# Side-chain replacements in a minibinder against a TfoX domain protein

The target was a TfoX N-terminal domain-containing protein from Actinomycetes.

Target sequence: MRRVSTSRSTVDHLLEQLEPLPVRVRAMFGEYGLYCDERFVGVVCDDVLHLKPTAATEGLAEGSPYPGAKPHRIVGADAVEDPALLQRLVAGTAEALPARRR

Starting binder sequence: QEEEEEEEVRELMEEIRKLIKELRREGKSRERIIRYGLMFIYSQADDDPEVIRRAKKELLKLLQ

In silico complex, binder last:
């Protein structure tokens, strides 16, 4: 059976790279949602971070984290291993998203 | 306002039904469909707790 989940080590590494940003994850049956400043910035599916498409992520390749999903911006390993870049992508995505809709 | 939230939930559920149809066509299990449906709800509801609560309830009813 093909693995279609995200390992804890992947999430722990992302959180470590994102310190000290105010991020958290929400577990979703083996995958994760990522929040920054309490805004839903993206998902981690199959060990790959996908961020919402905003101006902050325009340089990244597009892809769907799962069949039928809206387009996201794929965060590659090079970006994950560059904490300054990763933090800019994640925080920039949060800043570009509306706060809570009212 | 409850009317605005009800409309948002209805619109979300229209998108979720399309997503479920696609995931079923791809052969995904019920567990995976719930997983991706939840991800969709959290990504689209702008962290509005009432919209999220209602959409999750509807999703689980669809998939029981």
């Amino acid at each position: 059976m093909r693995r279609v989940s995200t390992s804890r080590s992947t999430v722990d590494h992302l959180l470590e790279q994102l310190e000290p940003l105010p991020v958290r994850v929400r577990a979703m049956f083996g995958e994760y949602g990522l929040y920054c400043d309490e805004r839903f910035v993206g998902v981690v599916c199959d060990d790959v971070l996908h961020l919402k498409p905003t101006a902050a992520t325009e340089g990244l390749a597009e892809g769907s984290p799962y069949p039928g999903a809206k387009p996201h911006r794929i965060v590659g390993a090079d970006a994950v291993e560059d904490p300054a870049l990763l933090q800019r992508l994640v925080a920039g995505t949060a800043e570009a998203l509306p706060a809570r809709r009212r | 306002q409850e009317e605005e939230e009800e409309e948002e939930v209805r619109e979300l559920m229209e998108e979720i039904r399309k997503l479920i149809k696609e995931l079923r066509r791809e052969g995904k299990s019920r567990e995976r469909i719930i997983r991706y449906g939840l991800m969709f709800i959290y990504s689209q509801a702008d962290d509005d707790p009432e919209v999220i609560r209602r959409a999750k309830k509807e999703l689980l009813k669809l998939l029981q």

All structures and binding effects described here were predicted by computation, and none was measured in a laboratory.

(1) The first mutant combined E8D and I34A. In the starting binder, E8 on helix 1 formed a salt bridge with target R101, and I34 on helix 2 lay against target F29. Predicted binding was essentially unchanged, and the starting design was retained. D8 only grazed R101, A34 had no stable contact, and binder E22 and E26 lost contact with target P67. Neither original side chain appeared essential, although they were not tested separately.

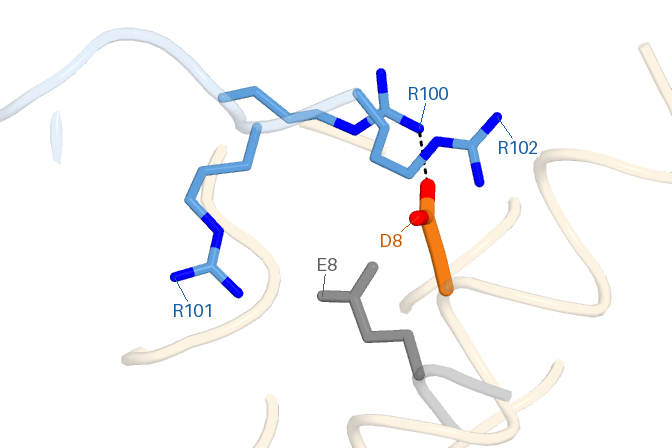
Binder replacement E8D near target R100, R101 and R102, with the old side chain in gray, the new one in orange and target residues in blue. Only one of the repeated predictions is pictured each time, with dashes for its possible hydrogen bonds; the discussion ignores those that don't recur across predictions.

(2) The replacement L38M altered another helix 2 residue that rested on target F29. The predicted effect was neutral, so leucine stayed. Methionine met the same ring, while binder E22 lost its contact with target P67. The two similarly sized hydrophobic side chains probably covered F29 about equally well.

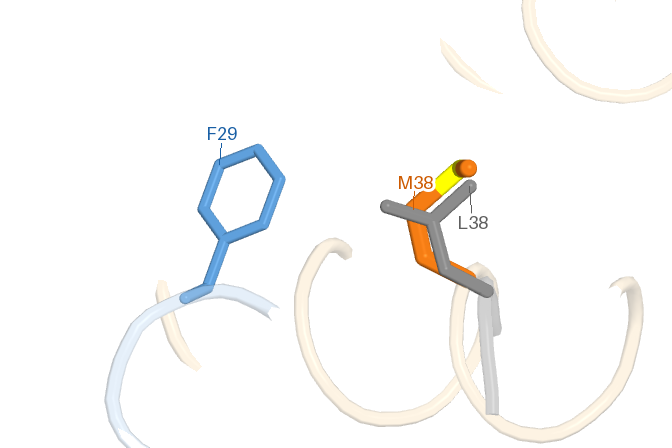
Binder replacement L38M beside target F29.

(3) Binder Q44, at the end of helix 2, lay along target K70 and was changed in the mutant Q44M. Predicted binding remained about the same, and the replacement was not kept. Methionine also touched K70, and binder R32 came near the like-charged target R3. One uncharged side chain apparently served as well as another against this lysine.

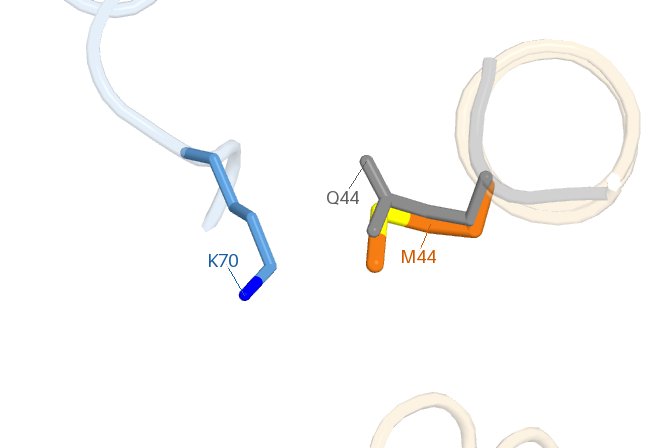
Binder replacement Q44M beside target K70.

(4) Y42E put a glutamate in place of the helix 2 tyrosine that contacted target R26, M28 and F40. It was predicted to weaken binding and was discarded. The mutant could not be placed on the target with confidence, so its contacts were unknown. Although glutamate can pair with arginine, it probably could not stand in for a broad ring against methionine and phenylalanine.

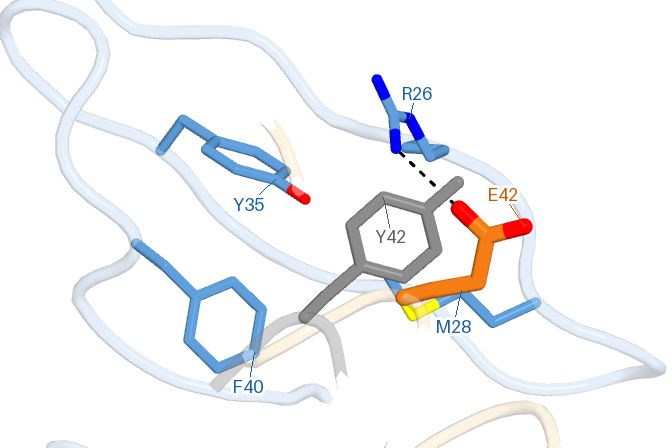
Binder replacement Y42E with target R26, M28, Y35 and F40.

(5) S43 on helix 2 touched target F40 and made a hydrogen bond through its backbone to target K52. The replacement S43K was computed to be unfavorable, and serine was retained. No reliable arrangement of the complex emerged. Lysine may have been too long for the site, and its charge may also have been repelled by K52.

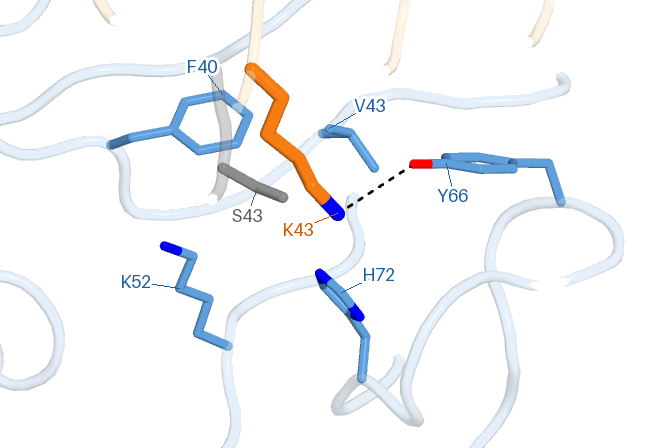
Binder replacement S43K among target F40, V43, K52, Y66 and H72.

(6) D48N removed the charge from a binder loop residue that only brushed target R100 and R101. Predicted binding was unchanged, and the mutant was set aside. Asparagine made no lasting contact, and the aspartate had probably been too loosely associated with the arginines for its charge to matter.

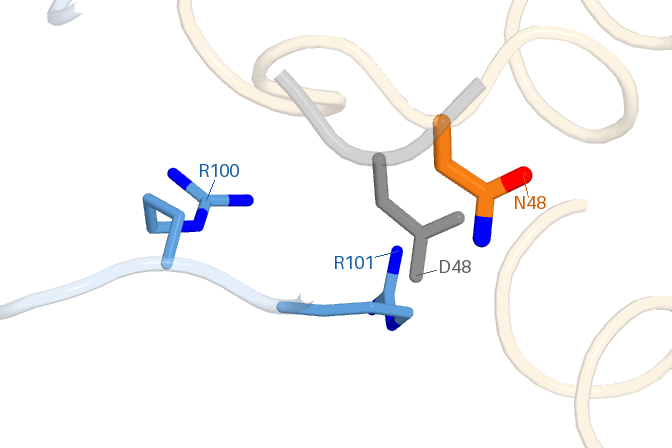
Binder replacement D48N near target R100 and R101.

(7) In Y36D, aspartate replaced a helix 2 tyrosine that leaned against target Y66. This mutant was a poorer predicted binder and was dropped. Its position on the target was uncertain. Loss of the contact between the rings was a likely cause, perhaps compounded by a new negative charge near target E31.

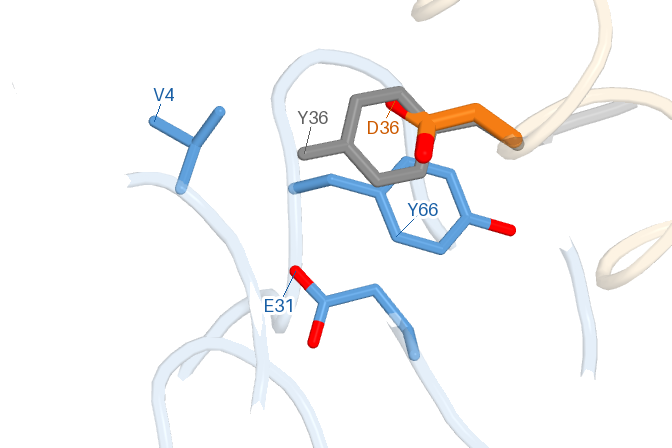
Binder replacement Y36D, overlaid on the earlier design's pose, with target V4, E31 and Y66.

(8) S43L placed a hydrophobic side chain at the binder serine that contacted target F40 and K52. Predicted binding was reduced, so serine again stayed. The model gave no trustworthy binding geometry. Because a charged and a nonpolar replacement had both fared poorly, the simplest inference was that this position lacked room for a large side chain.

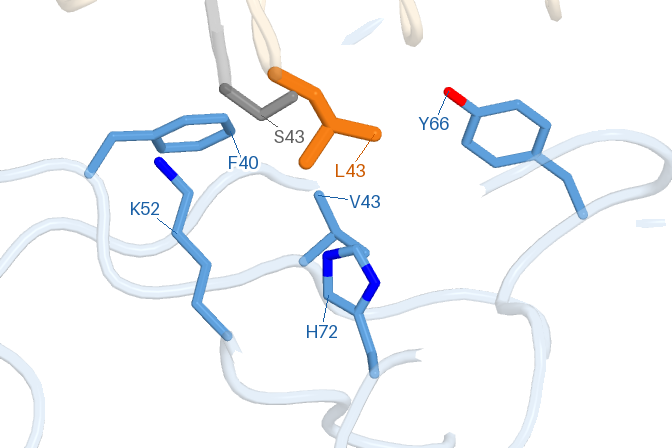
Binder replacement S43L among target F40, V43, K52, Y66 and H72.

(9) E26A and K28Y were made together, at the end of helix 1 and in the following loop, where both original residues touched target P67. The predicted effect was positive, and this mutant became the best design so far. A26 and Y28 both contacted P67, binder E22 no longer did, and binder Y36 gained a hydrogen bond to target E31. Aromatic rings often stack well on proline, which may have helped, but the gain could not be assigned to either replacement alone.

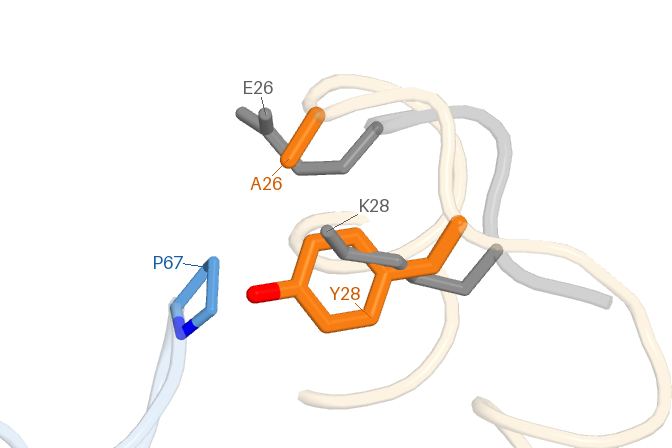
Binder replacements K28Y and E26A around target P67.

(10) P49E changed a proline at the start of helix 3 that had no regular contact with the target. Predicted binding roughly matched that of the best design so far, and proline was kept. E49 formed a salt bridge with target R26, but binder E22, A26 and Y36 lost their respective interactions with target G68, P67 and E31. These losses may have offset the bridge, or an exposed ion pair may simply have been worth little.

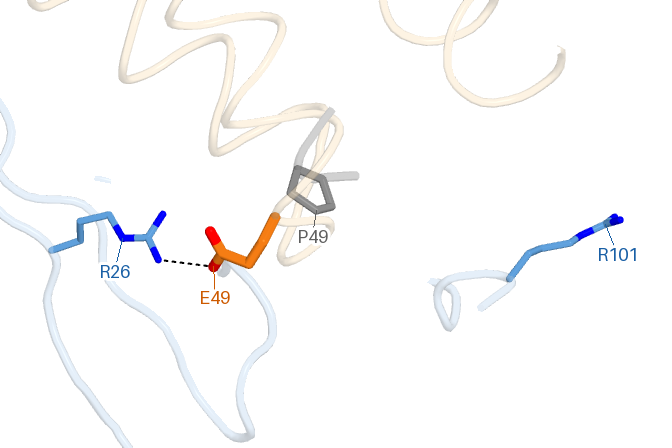
Binder replacement P49E with target R26 and R101.

(11) G37, in the middle of helix 2, likewise made no persistent target contact. The replacement G37S was predicted to strengthen binding and was carried forward. Serine did not engage the target either, so the contacts did not explain the result. Replacing a flexible glycine may have steadied the helix that carried most of the interface.

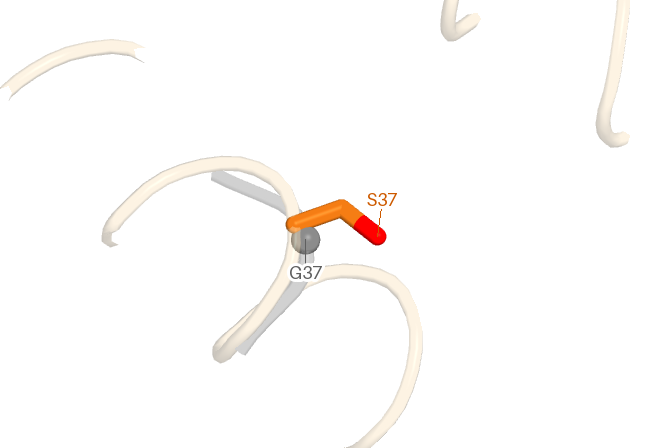
Binder replacement G37S, with no target residue close enough to be drawn.

(12) Y42R exchanged the binder tyrosine lying against target R26, M28 and F40 for arginine. The predicted effect was negative, and tyrosine was retained. Arginine reached the same residues but brought its positive charge close to R26, while contact with target R100 passed from binder D46 to D47. Repulsion probably contributed. Since glutamate had also been unfavorable here, however, loss of the uncharged aromatic ring was the explanation that fitted both mutants.

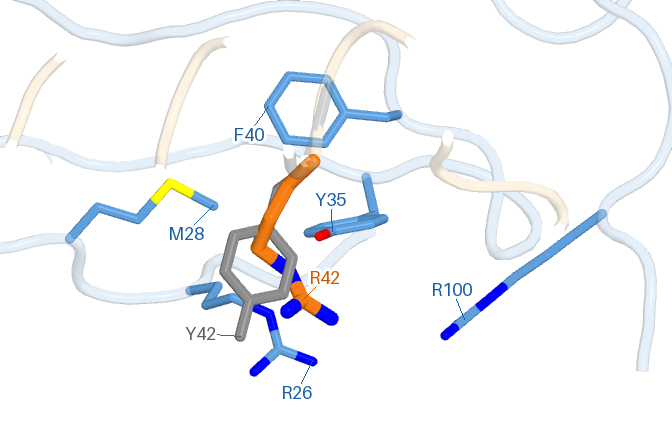
Binder replacement Y42R with target R26, M28, Y35, F40 and R100.

(13) Binder R35 on helix 2 made hydrogen bonds to the backbone of target V4 and F29 and also lay against F29. With R35K, predicted binding was reduced, and the replacement was rejected. Lysine still touched F29 and formed a salt bridge with target E31, but the backbone hydrogen bonds disappeared. So did the interactions of binder E22, A26 and Y36 with target G68, P67 and E31. Positive charge alone seemed insufficient, probably because arginine's broad guanidinium group can span acceptors that lysine's single amine cannot.

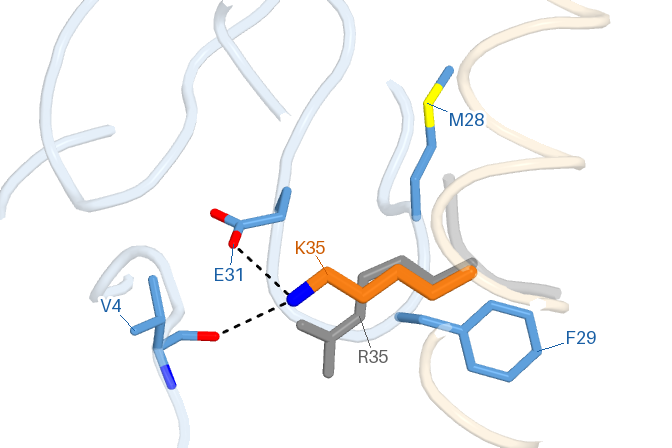
Binder replacement R35K with target V4, M28, F29 and E31.

(14) E31Y replaced the binder's own E31, which sat early in helix 2 without a stable target contact. The mutant was a better predicted binder and became the best design so far. Y31 rested on target F29 and made a hydrogen bond to its backbone. In addition, binder R35 regained the salt bridge with target E31 seen in the starting design, and binder M39 reached target Y32. Tyrosine probably suited this target loop because it offered both a ring for packing and a hydroxyl for hydrogen bonding.

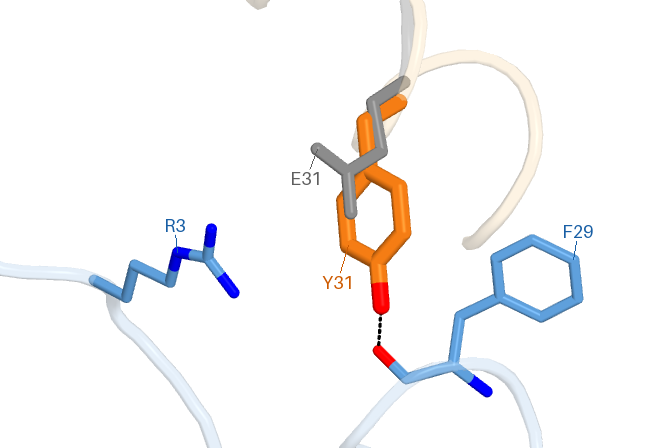
Binder replacement E31Y near target R3 and F29.

(15) Q44E introduced a negative charge at the binder glutamine lying along target K70. It was computed to be favorable and was added to the best design so far. E44 preserved the packing and formed a salt bridge with K70. Elsewhere, binder E8 gained contact with target R101, and binder D46 paired with target R39. Since methionine had made no difference here and glutamate is shaped much like glutamine, the complementary charge was the likely cause.

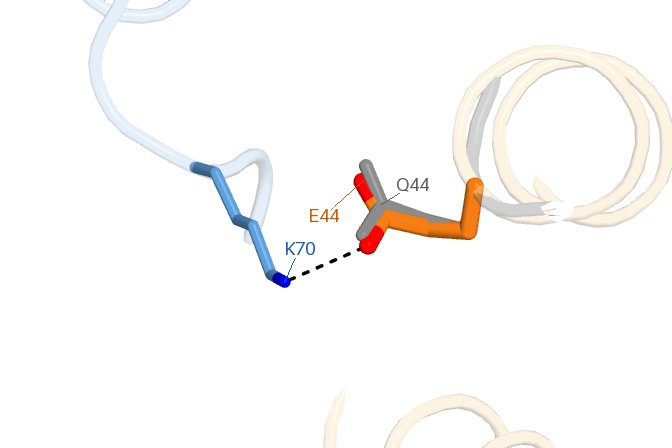
Binder replacement Q44E beside target K70.

(16) E22D shortened a helix 1 glutamate that by this stage touched target G68. The replacement was predicted to weaken binding, and glutamate stayed. Aspartate had no consistent contact with the target. It carried the same charge but probably fell short of G68, and its lower helix propensity may have added to the cost.

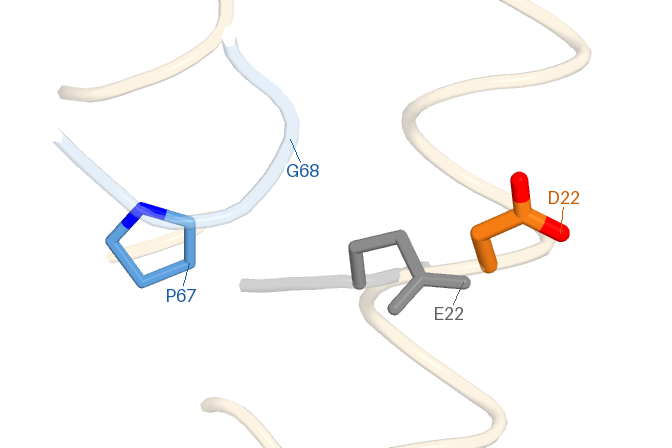
Binder replacement E22D near target P67 and G68.

(17) D47E lengthened a binder loop residue that formed salt bridges with target R24 and R26, touched target Y35 and lay near the like-charged target E38. Predicted binding was little changed, so aspartate was kept. E47 instead contacted target P98 and made a hydrogen bond between its own backbone and that of target R101. Binder D46 traded its bridge with target R39 for contact with target F40, binder P49 met target R100, and binder E8 lost its packing against R101. The loop seemed to have alternative arrangements of similar value.

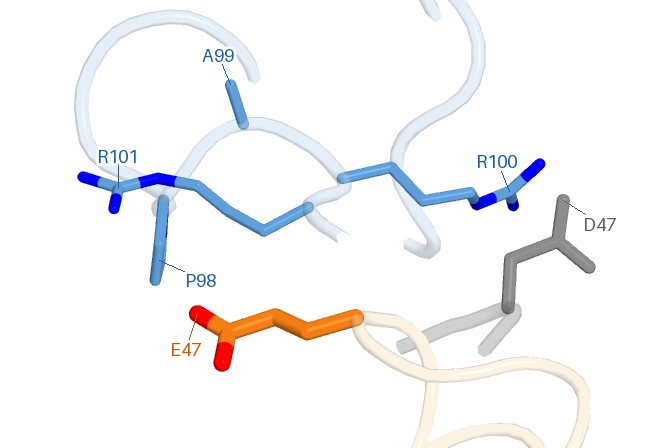
Binder replacement D47E, with the old binder overlaid on the new pose, near target P98, A99, R100 and R101.

The best design overall was the mutant from paragraph 15, which carried E26A, K28Y, E31Y, G37S and Q44E. It was a far better predicted binder than the starting design, and its interface was modelled with confidence.

Final binder sequence: QEEEEEEEVRELMEEIRKLIKELRRAGYSRYRIIRYSLMFIYSEADDDPEVIRRAKKELLKLLQ

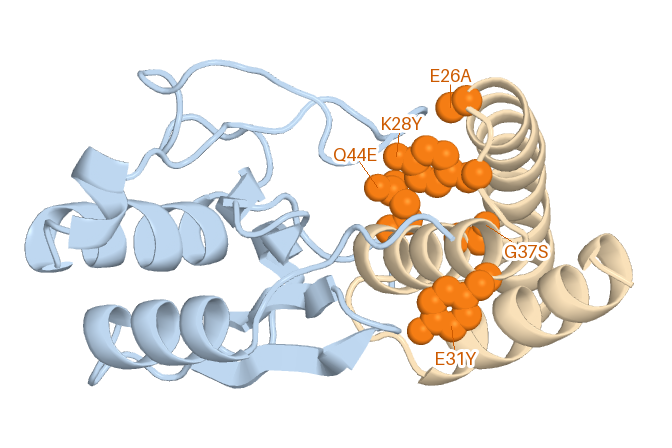
The whole final complex, with the target in pale blue, the binder in pale orange and the side chains that differ from the start as orange spheres.

The predictions favored an interface built on binder helix 2. Tyrosine at 31 and arginine at 35 combined packing on target F29 with hydrogen bonds to the target backbone. Tyrosine was also preferred at 36, against target Y66 and E31, and at 42, against target R26, M28 and F40. Position 43 did best with its small serine, and position 44 with a glutamate facing target K70. Binder M39 lay centrally among target M28, E31, Y32, V43, C45 and Y66, which suggested a need for a hydrophobic side chain, although it was never varied.

Around this core, the predictions favored serine over glycine at binder position 37, alanine at 26 together with tyrosine at 28 beside target P67, and a glutamate at 22 long enough to reach target G68. Binder positions 8, 34, 38 and 47 to 49 tolerated the replacements tried without benefit. For predicted binding, the changes to avoid were charged residues in place of the rings at 36 and 42, bulky side chains at 43, and the seemingly conservative exchanges to lysine at 35 and aspartate at 22, which kept the charge but lost specific contacts.